The nanobody covered a largely acidic surface on a putative 4-hydroxy-4-methyl-2-oxoglutarate aldolase from Pseudomonadota. The site combined a strand of valines and glutamates, a loop rich in small and polar residues, and a patch where two phenylalanines lay among aspartates and glutamates.

Target sequence: MTNWQDPRYKELSTAEISDALDFFGLPGPAHGLGCVTGDHKIMGRAFTVRFAPVDPLNAGTVGDFIDDVEETEIIVLDNEGRTDCTVWGGILSQIAKRKNLRGTVIHGVCRDSHEAMDCGYPIFSRGTFMRTGKDRVQVEEVGGAVSLGDVRVNPGDLLVGDRDGVVVIPFSRVLEVLERAVKTRQAEQDIIQATESGSSLRAAREALGYHTLQRKQAGQA

Starting nanobody: QVQLQESGGGLVQAGGSLRLSCAASGRNGYFLIMGWFRKAPGKEREFVAAIRVSGGPTYYADSVKGRFAFSRDNAKNTVYLQMNSLKPEDTAVYYCVADRRLNIDLENPNDWRYWGQGTQVTVSS

Folding the sequences together gives this model.
């Protein structure tokens, strides 16, 4: 049983987690995504939905998947990074807030972002656009692997989002990545304290072994 | 964990009717398609019918077209197979099936990820 909700982990930034992923040689930072509905910190497990262009021979819909999302989960919508139509709007934002969901991350765009801002619902995306995905795209798979930028997201992977963007942690590696990130956070706080006491940055980093902490983990776990 | 539970099987005389139902239990997830397969003694699993749960066409095997009707309860994630004009060759274990992918090979039993336990239907001469 992995306790990814330990209070020590909730304070971690995406930058600290990114550095931990680098230590282990893992991908994770999702390029091109930011919070479009305010300044939110989110952490939760991925509920994945993949979209594809509409198939007129086997037409589907943009889906009702939200009824099956659990409150510790983050909805991850993969619209192939498209910015010309949306897969999330104001109705879904209000329902998601009412269900106490952790947020929505979109490989693509959303609309009605003011409604999500007004109710305090976190949305991370490539931006906003007003044009519906209805009759342009359809839900093709729920609960499979998806993409956020160049990063693979498997269902149940841990997502963390903040002002700097979104990072994905493979759930099978989540405890070691989070614990490493806690170590890095402590070392950085120790460096800051040393510089507040008069040390140069170079001297503080050398004394604390900071550059060695950030080396790739291959062979140095 | 999602589980599919069939009910409504039993013994019926030729020409009779039965209604099978299939309900999901546990964490249901969003199924995009649901269906039925059957396995008769000495035969491989055979596609019977499928329905897209968010709308769209219903599909039937040629052997059951016009006799079987597949429907969905829009509120309960439950599907029904109304089987009319039953024949002895309809005797089989009937399995509820589902998938969270939209485009699968409907007639290939190995493409479907979620399977029920099965319910026996016996049609006597």
């Amino acid at each position: 049983m992995t306790n990814w909700q330990d209070p020590r982990y909730k304070e971690l930034s995406t930058a600290e987690i990114s550095d931990a992923l680098d230590f282990f040689g893992l991908p994770g930072p999702a390029h091109g995504l930011g919070c479009v509905t305010g300044d939110h910190k989110i952490m939760g497990r991925a509920f994945t939905v993949r979209f594809a262009p509409v198939d007129p021979l086997n037409a589907g819909t943009v889906g009702d998947f939200i009824d099956d999302v659990e409150e510790t989960e983050i909805i991850v919508l993969d619209n192939e990074g498209r910015t010309d139509c949306t897969v999330w709007g104001g109705i879904l934002s209000q329902i998601a807030k009412r269900k106490n969901l952790r947020g929505t991350v979109i490989h693509g765009v959303c609309r009605d972002s003011h409604e999500a801002m007004d109710c305090g619902y976190p949305i991370f995306s490539r931006g906003t656009f007003m044009r519906t995905g209805k009759d342009r795209v359809q839900v093709e798979e729920v609960g499979g692997a998806v993409s956020l930028g160049d990063v693979r997201v498997n269902p149940g992977d841990l997502l963390v989002g903040d002002r700097d963007g979104v990072v994905v942690i493979p759930f099978s590696r989540v405890l070691e990545v989070l614990e490493r990130a806690v170590k890095t956070r402590q070392a950085e706080q120790d460096i800051i304290q040393a510089t507040e006491s008069g040390s140069s940055l170079r001297a503080a980093r050398e004394a604390l072994g900071y550059h060695t902490l950030q080396r790739k983990q291959a062979g140095q776990a | 964990q999602v589980q599919l539970q069939e009910s409504g099987g039993g013994l019926v005389q030729a020409g009779g009717s039965l209604r099978l139902s299939c309900a999901a239990s546990g964490r249901n997830g969003y199924f995009l398609i649901m269906g039925w397969f059957r396995k008769a003694p000495g035969k491989e699993r055979e596609f019977v019918a499928a329905i897209r749960v968010s709308g769209g066409p219903t599909y039937y095997a040629d052997s059951v077209k016009g006799r079987f009707a597949f429907s969905r309860d829009n509120a309960k994630n439950t599907v029904y197979l109304q089987m009319n004009s039953l024949k002895p060759e309809d005797t089989a274990v009937y399995y509820c099936v589902a998938d969270r992918r939209l485009n699968i090979d409907l007639e290939n039993p190995n493409d479907w990820r979620y399977w029920g336990q099965g319910t026996q239907v016996t049609v006597s001469s």

All structures and binding effects here were computed, and confirming them would take experiments. Residues are numbered sequentially along each chain, not by an antibody scheme. Every change was made in the binder, and the parent sequence means the best design up to that point.

## Variant 1: Y30L and L102H

In CDR1, Tyr30 rested against the target's Asp64, Phe65 and Val142. In CDR3, Leu102 shared a backbone hydrogen bond with target Glu140. When Y30L and L102H went into the binder, predicted affinity rose, and this variant became the parent sequence.

Leu30 settled against target Phe47, Asp68 and Val142. His102 kept the backbone bond, packed against Glu140 and added hydrogen bonds to the target's Gln138 and Asn58 backbone. A leucine side chain cannot form such bonds, which may explain the gain, though the two changes came together.

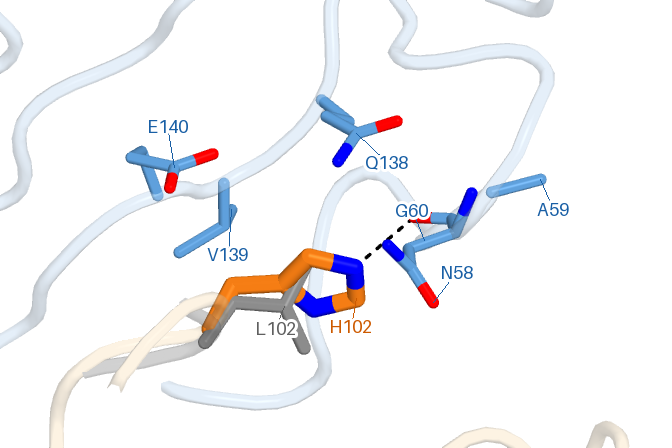
L102H, with the old side chain in gray, the new one in orange and target residues, including Asn58, Gln138 and Glu140, in blue. Each close-up shows one of several predicted models, with close polar atoms joined by dashes; only those that persist from model to model count as bonds in the text.

## Variant 2: L30D

L30D replaced the leucine lying against target Phe47, Asp68 and Val142. It likely made the nanobody a far looser binder than the parent sequence, and it was dropped.

No reliable bound arrangement emerged. Aspartate plausibly gave up nonpolar packing while bringing a negative charge close to the target's Asp68.

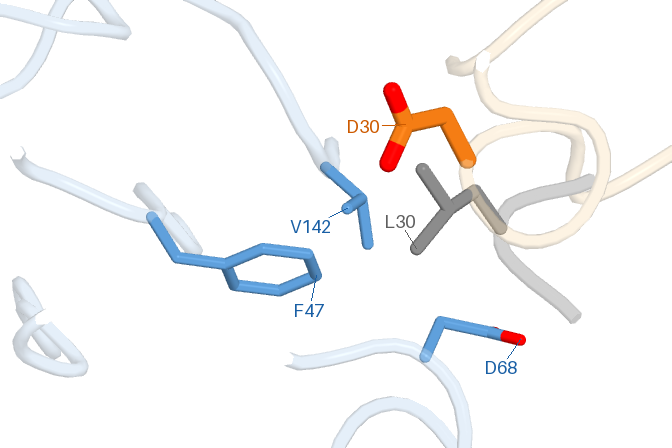
L30D beside target Phe47, Asp68 and Val142.

## Variant 3: L30Y, R52K and H102L

L30Y and H102L restored the starting residues, replacing the leucine by target Phe47 and the histidine bridging target Asn58 and Gln138. R52K altered a CDR2 arginine that touched and hydrogen-bonded to Asn58. Together, the changes sharply decreased computed affinity, so the parent sequence stayed.

Tyr30 regained target Asp64 and Phe65, and Lys52 bonded to the target's Asn58 and Ala59 backbone. However, the histidine's side-chain bonds vanished, and binder Arg27 and Gly29 lost their bonds to target Asp68. Those losses may have outweighed the gains.

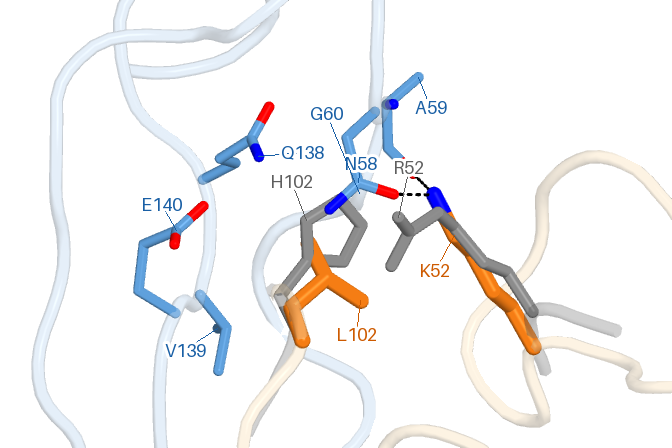
H102L and R52K near target Asn58, Ala59, Gln138 and Glu140.

## Variant 4: R101H and H102L

R101H replaced a CDR3 arginine that leaned on target Glu141, while H102L removed the histidine bonded to target Asn58 and Gln138. With both in the binder, predicted affinity fell steeply, and neither was kept.

The complex could not be modelled with confidence. Losing a positive charge beside the acidic strand, along with the histidine's hydrogen bonds, may have unsettled CDR3.

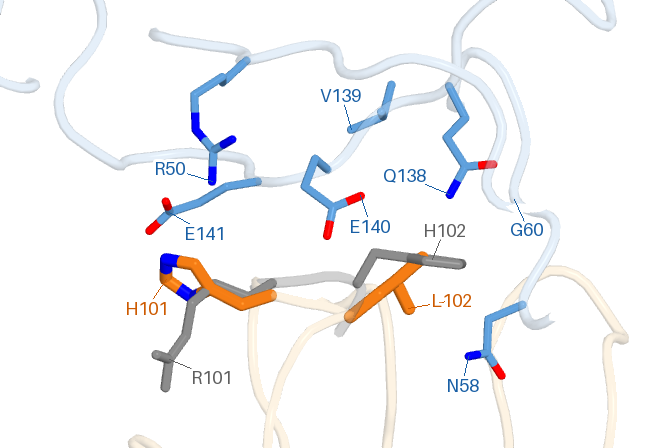
R101H and H102L laid onto the parent sequence's pose, near target Asn58, Gln138, Glu140 and Glu141.

## Variant 5: S54R

S54R put a long, charged side chain in CDR2, where serine had touched target Thr61. The expected result was a looser binder, and the serine stayed.

Arg54 lay against target Asp64 instead, without forming a salt bridge, although binder Arg27 gained one with target Glu70. Arginine may have been too long to fit beside Thr61.

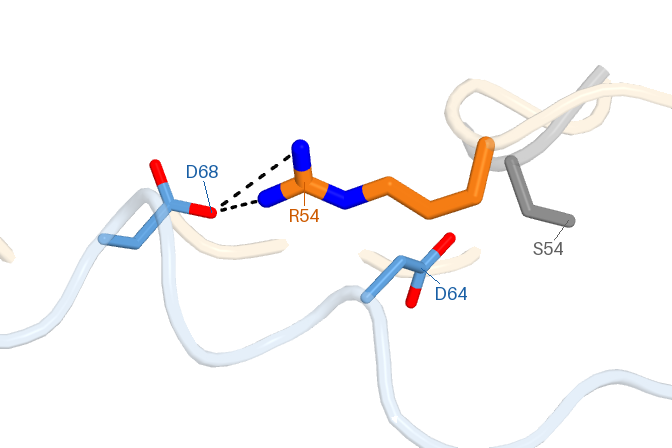
S54R near target Asp64 and Asp68, with the old binder laid onto the new pose.

## Variant 6: N28R, L30Y and S54Q

In CDR1, Asn28 only grazed target Asp68, and Leu30 met target Phe47, Asp68 and Val142. In CDR2, Ser54 touched target Thr61. The N28R, L30Y and S54Q changes increased the binder's modelled affinity, and all three were carried forward.

Arg28 took over target Phe47 and Glu73 from binder Arg27, and both arginines formed salt bridges with target Glu70. Tyr30 spread across the target's Asp64, Phe65, Asp68 and Val142, hydrogen-bonding to both aspartates. Gln54 bonded to target Thr61 and the Val139 backbone. Charge pairing, aromatic packing and hydrogen bonding could each have contributed.

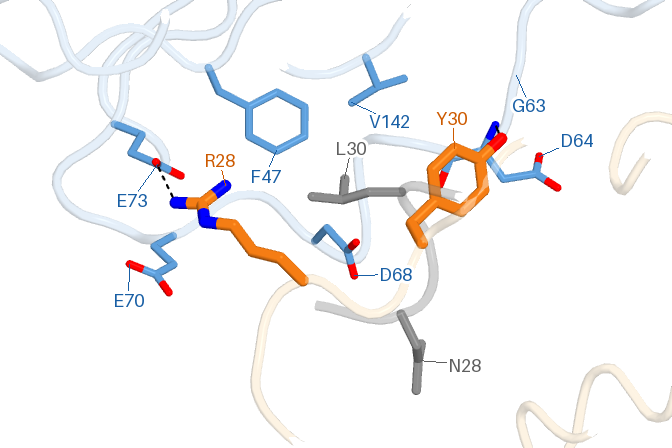
L30Y and N28R among target Phe47, Asp64, Asp68, Glu70, Glu73 and Val142.

## Variant 7: G55Y

G55Y added an aromatic ring in CDR2, where glycine had hardly reached target Ala59. Once it was in the binder, computed affinity dropped, so the glycine remained.

Tyr55 pressed against target Thr61, but the binder's neighbouring Gln54 lost its contact with target Gly60 and its bond to the Thr61 backbone. The added bulk probably disturbed an existing fit.

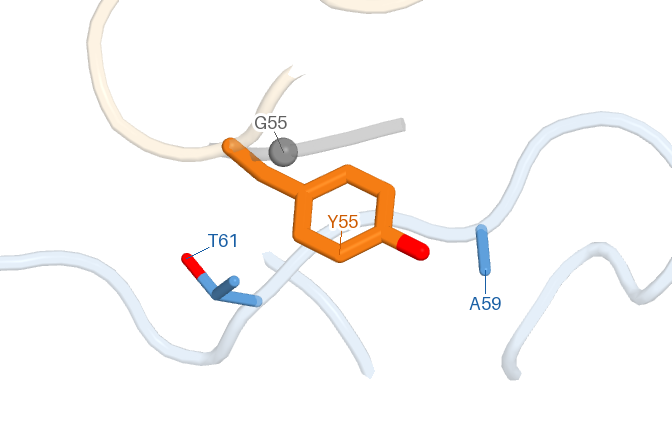
G55Y beside target Ala59 and Thr61.

## Variant 8: R100I

Arg100 in CDR3 held target Val142 through a hydrogen bond between their backbones. R100I was predicted to make a much looser binder and was set aside.

Ile100 preserved that bond and added packing against target Glu141, Val142 and Gly143. Meanwhile, binder Arg28 lost target Phe47 and Glu73, and Tyr30 lost its backbone bond to target Asp68. Arginine may have supported the arrangement of the loops, or supplied useful charge near an acidic surface.

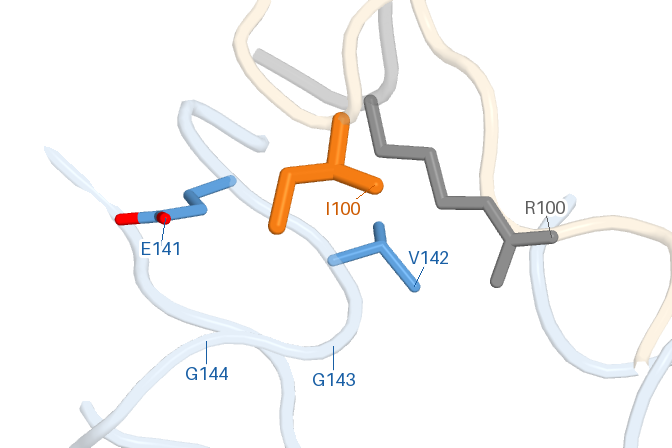
R100I alongside target Glu141, Val142, Gly143 and Gly144.

## Variant 9: Y30S

Y30S removed the ring covering target Asp64, Phe65, Asp68 and Val142. This change decreased the binder's predicted affinity and was not retained.

Ser30 still touched Val142 and bonded to Asp68 through its own backbone, but the remaining packing disappeared. Serine was apparently too small to cover this patch.

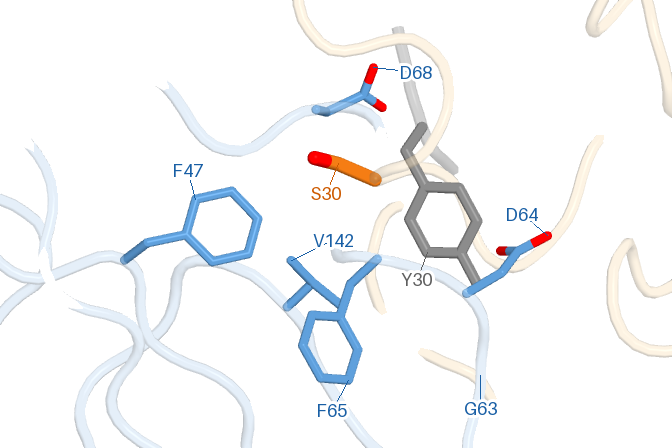
Y30S near target Asp64, Phe65, Asp68 and Val142.

## Variant 10: R28Q and G29Y

Arg28 lay against target Phe47 and paired with target Glu70 and Glu73, while its CDR1 neighbour Gly29 brushed target Asp68. With R28Q and G29Y introduced, modelled affinity fell, leaving the parent sequence in place.

Tyr29 rested on Asp68, but Gln28 found no lasting contact. Removing the arginine's salt bridges was a plausible cost, even though binder Arg27 picked up Glu73. The tyrosine's own effect could not be separated.

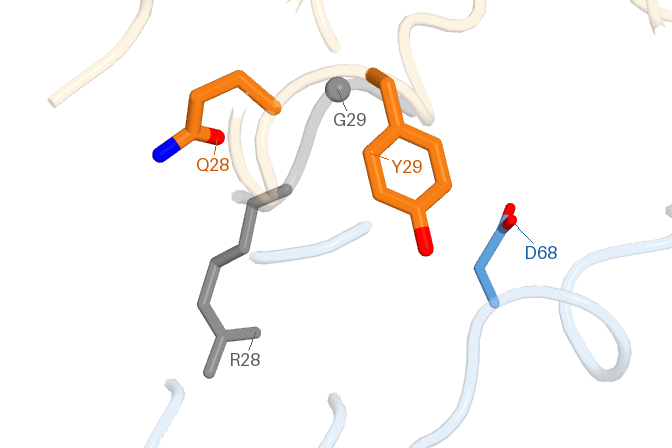
R28Q and G29Y near target Asp68, with the old binder laid onto the new pose.

## Variant 11: R28S, G29S and G55R

R28S replaced the arginine paired with target Glu70 and Glu73. G29S and G55R replaced glycines that skimmed target Asp68 and Ala59, respectively. The combination was expected to bind more loosely than the parent sequence and was discarded.

Both serines made only faint contact. Arg55 lay along target Ala59, Gly60 and Thr61 and formed a salt bridge with target Asp135. That bridge may not have repaid the loss of Arg28, or a large residue at binder position 55 may itself have been costly.

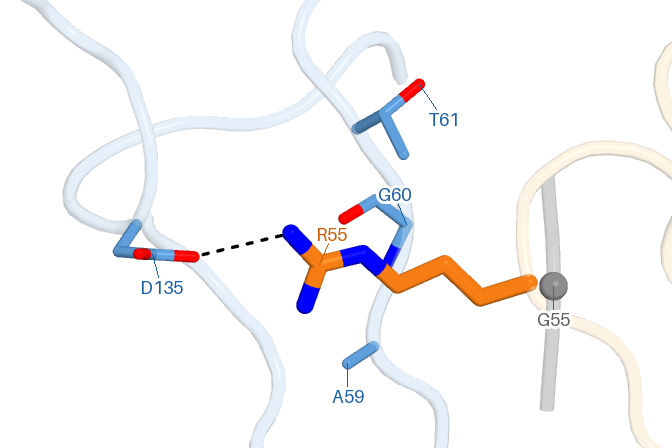
G55R beside target Ala59, Gly60, Thr61 and Asp135.

## Variant 12: Y30R and Y59F

Tyr30 covered the patch around target Phe65 and Val142, and Tyr59 in CDR2 hydrogen-bonded to target Asn58. The Y30R and Y59F changes lowered the binder's computed affinity, so both tyrosines stayed.

Arg30 formed a salt bridge with target Asp68 but left Asp64, Phe65 and Val142. Phe59, lacking a hydroxyl, scarcely reached Asn58. Either loss could have accounted for the decline.

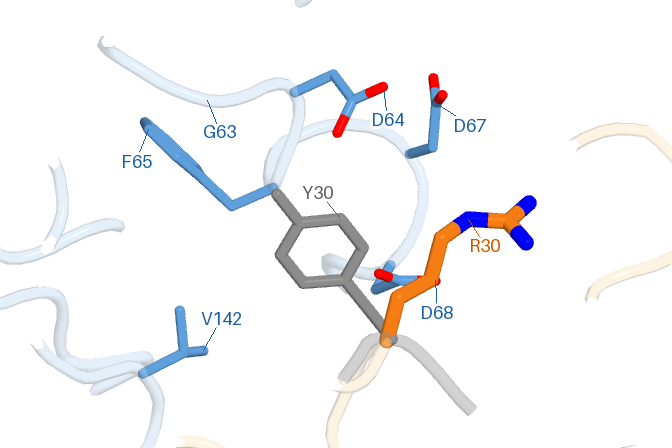
Y30R near target Asp64, Phe65, Asp68 and Val142.

## Variant 13: G29S

G29S, now on its own, replaced the glycine in glancing contact with target Asp68. When it entered the binder, predicted affinity rose, giving a new parent sequence.

Ser29 hydrogen-bonded to Asp68 through its backbone. Glycine has the same backbone groups, so the less flexible serine may have helped by holding CDR1 in a shape suited to that bond.

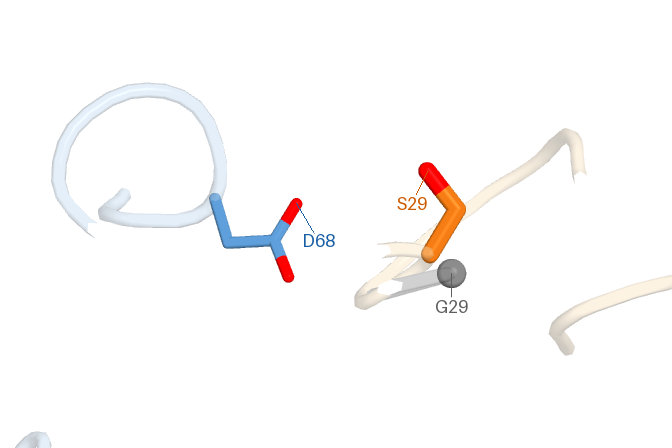
G29S beside target Asp68.

## Variant 14: R100L

R100L replaced the arginine whose backbone paired with target Val142. It likely made the nanobody a far looser binder, and the arginine stayed.

Leu100 kept the backbone bond, while binder Ser29 lost its bond to target Asp68. These contacts hardly explained so large a drop, though the similar result with isoleucine suggested a role for arginine's charge or its support of the loops.

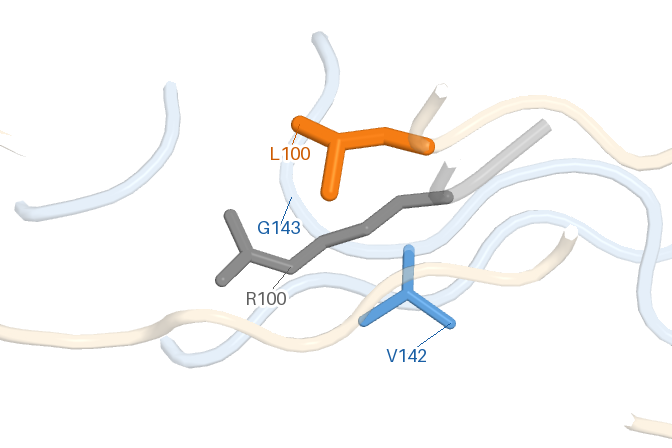
R100L beside target Val142 and Gly143.

## What this target wants from a binder

Variant 13 was the best design overall, with far better predicted binding than the starting nanobody. It differed from that sequence by N28R, G29S, S54Q and L102H.

Final sequence: QVQLQESGGGLVQAGGSLRLSCAASGRRSYFLIMGWFRKAPGKEREFVAAIRVQGGPTYYADSVKGRFAFSRDNAKNTVYLQMNSLKPEDTAVYYCVADRRHNIDLENPNDWRYWGQGTQVTVSS

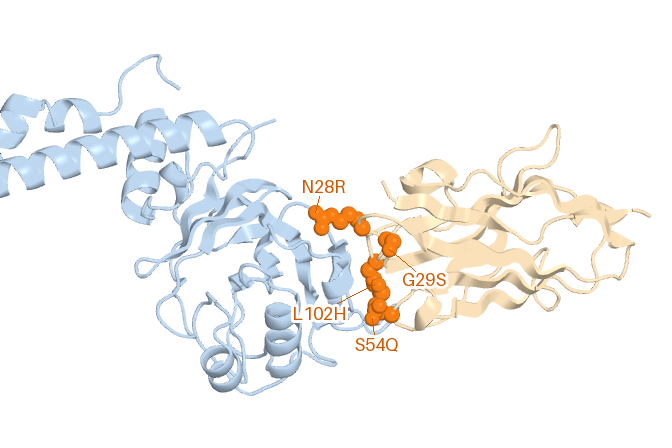
The final complex, with the target in pale blue, the binder in pale orange and side chains that differ from the start as orange spheres.

In CDR1, the predictions favored arginines at positions 27 and 28 facing target Glu70 and Glu73, and serine at 29 beside target Asp68. Position 30 did best in designs with tyrosine or leucine, which offered a sizeable nonpolar surface to target Val142 and its surroundings.

In CDR2, the favored design met the target's Asn58 to Thr61 loop with hydrogen-bonding side chains, Arg52, Gln54 and Tyr59, and kept glycine at 55. CDR3 paired its backbone with target Glu140 and Val142, with Arg100 and Arg101 beside that acidic strand and His102 reaching across to target Asn58. The binder's Leu32 and Asn103 also contacted the strand but were never varied.

Single changes argued most strongly against aspartate at binder position 30 and isoleucine or leucine at 100, and also against serine at 30, arginine at 54 and tyrosine at 55. Combinations that removed Arg28 or His102 fared worse too. Even on this acidic surface, the predictions favored positive charge only at particular positions, and new contacts often failed to help when existing ones were lost.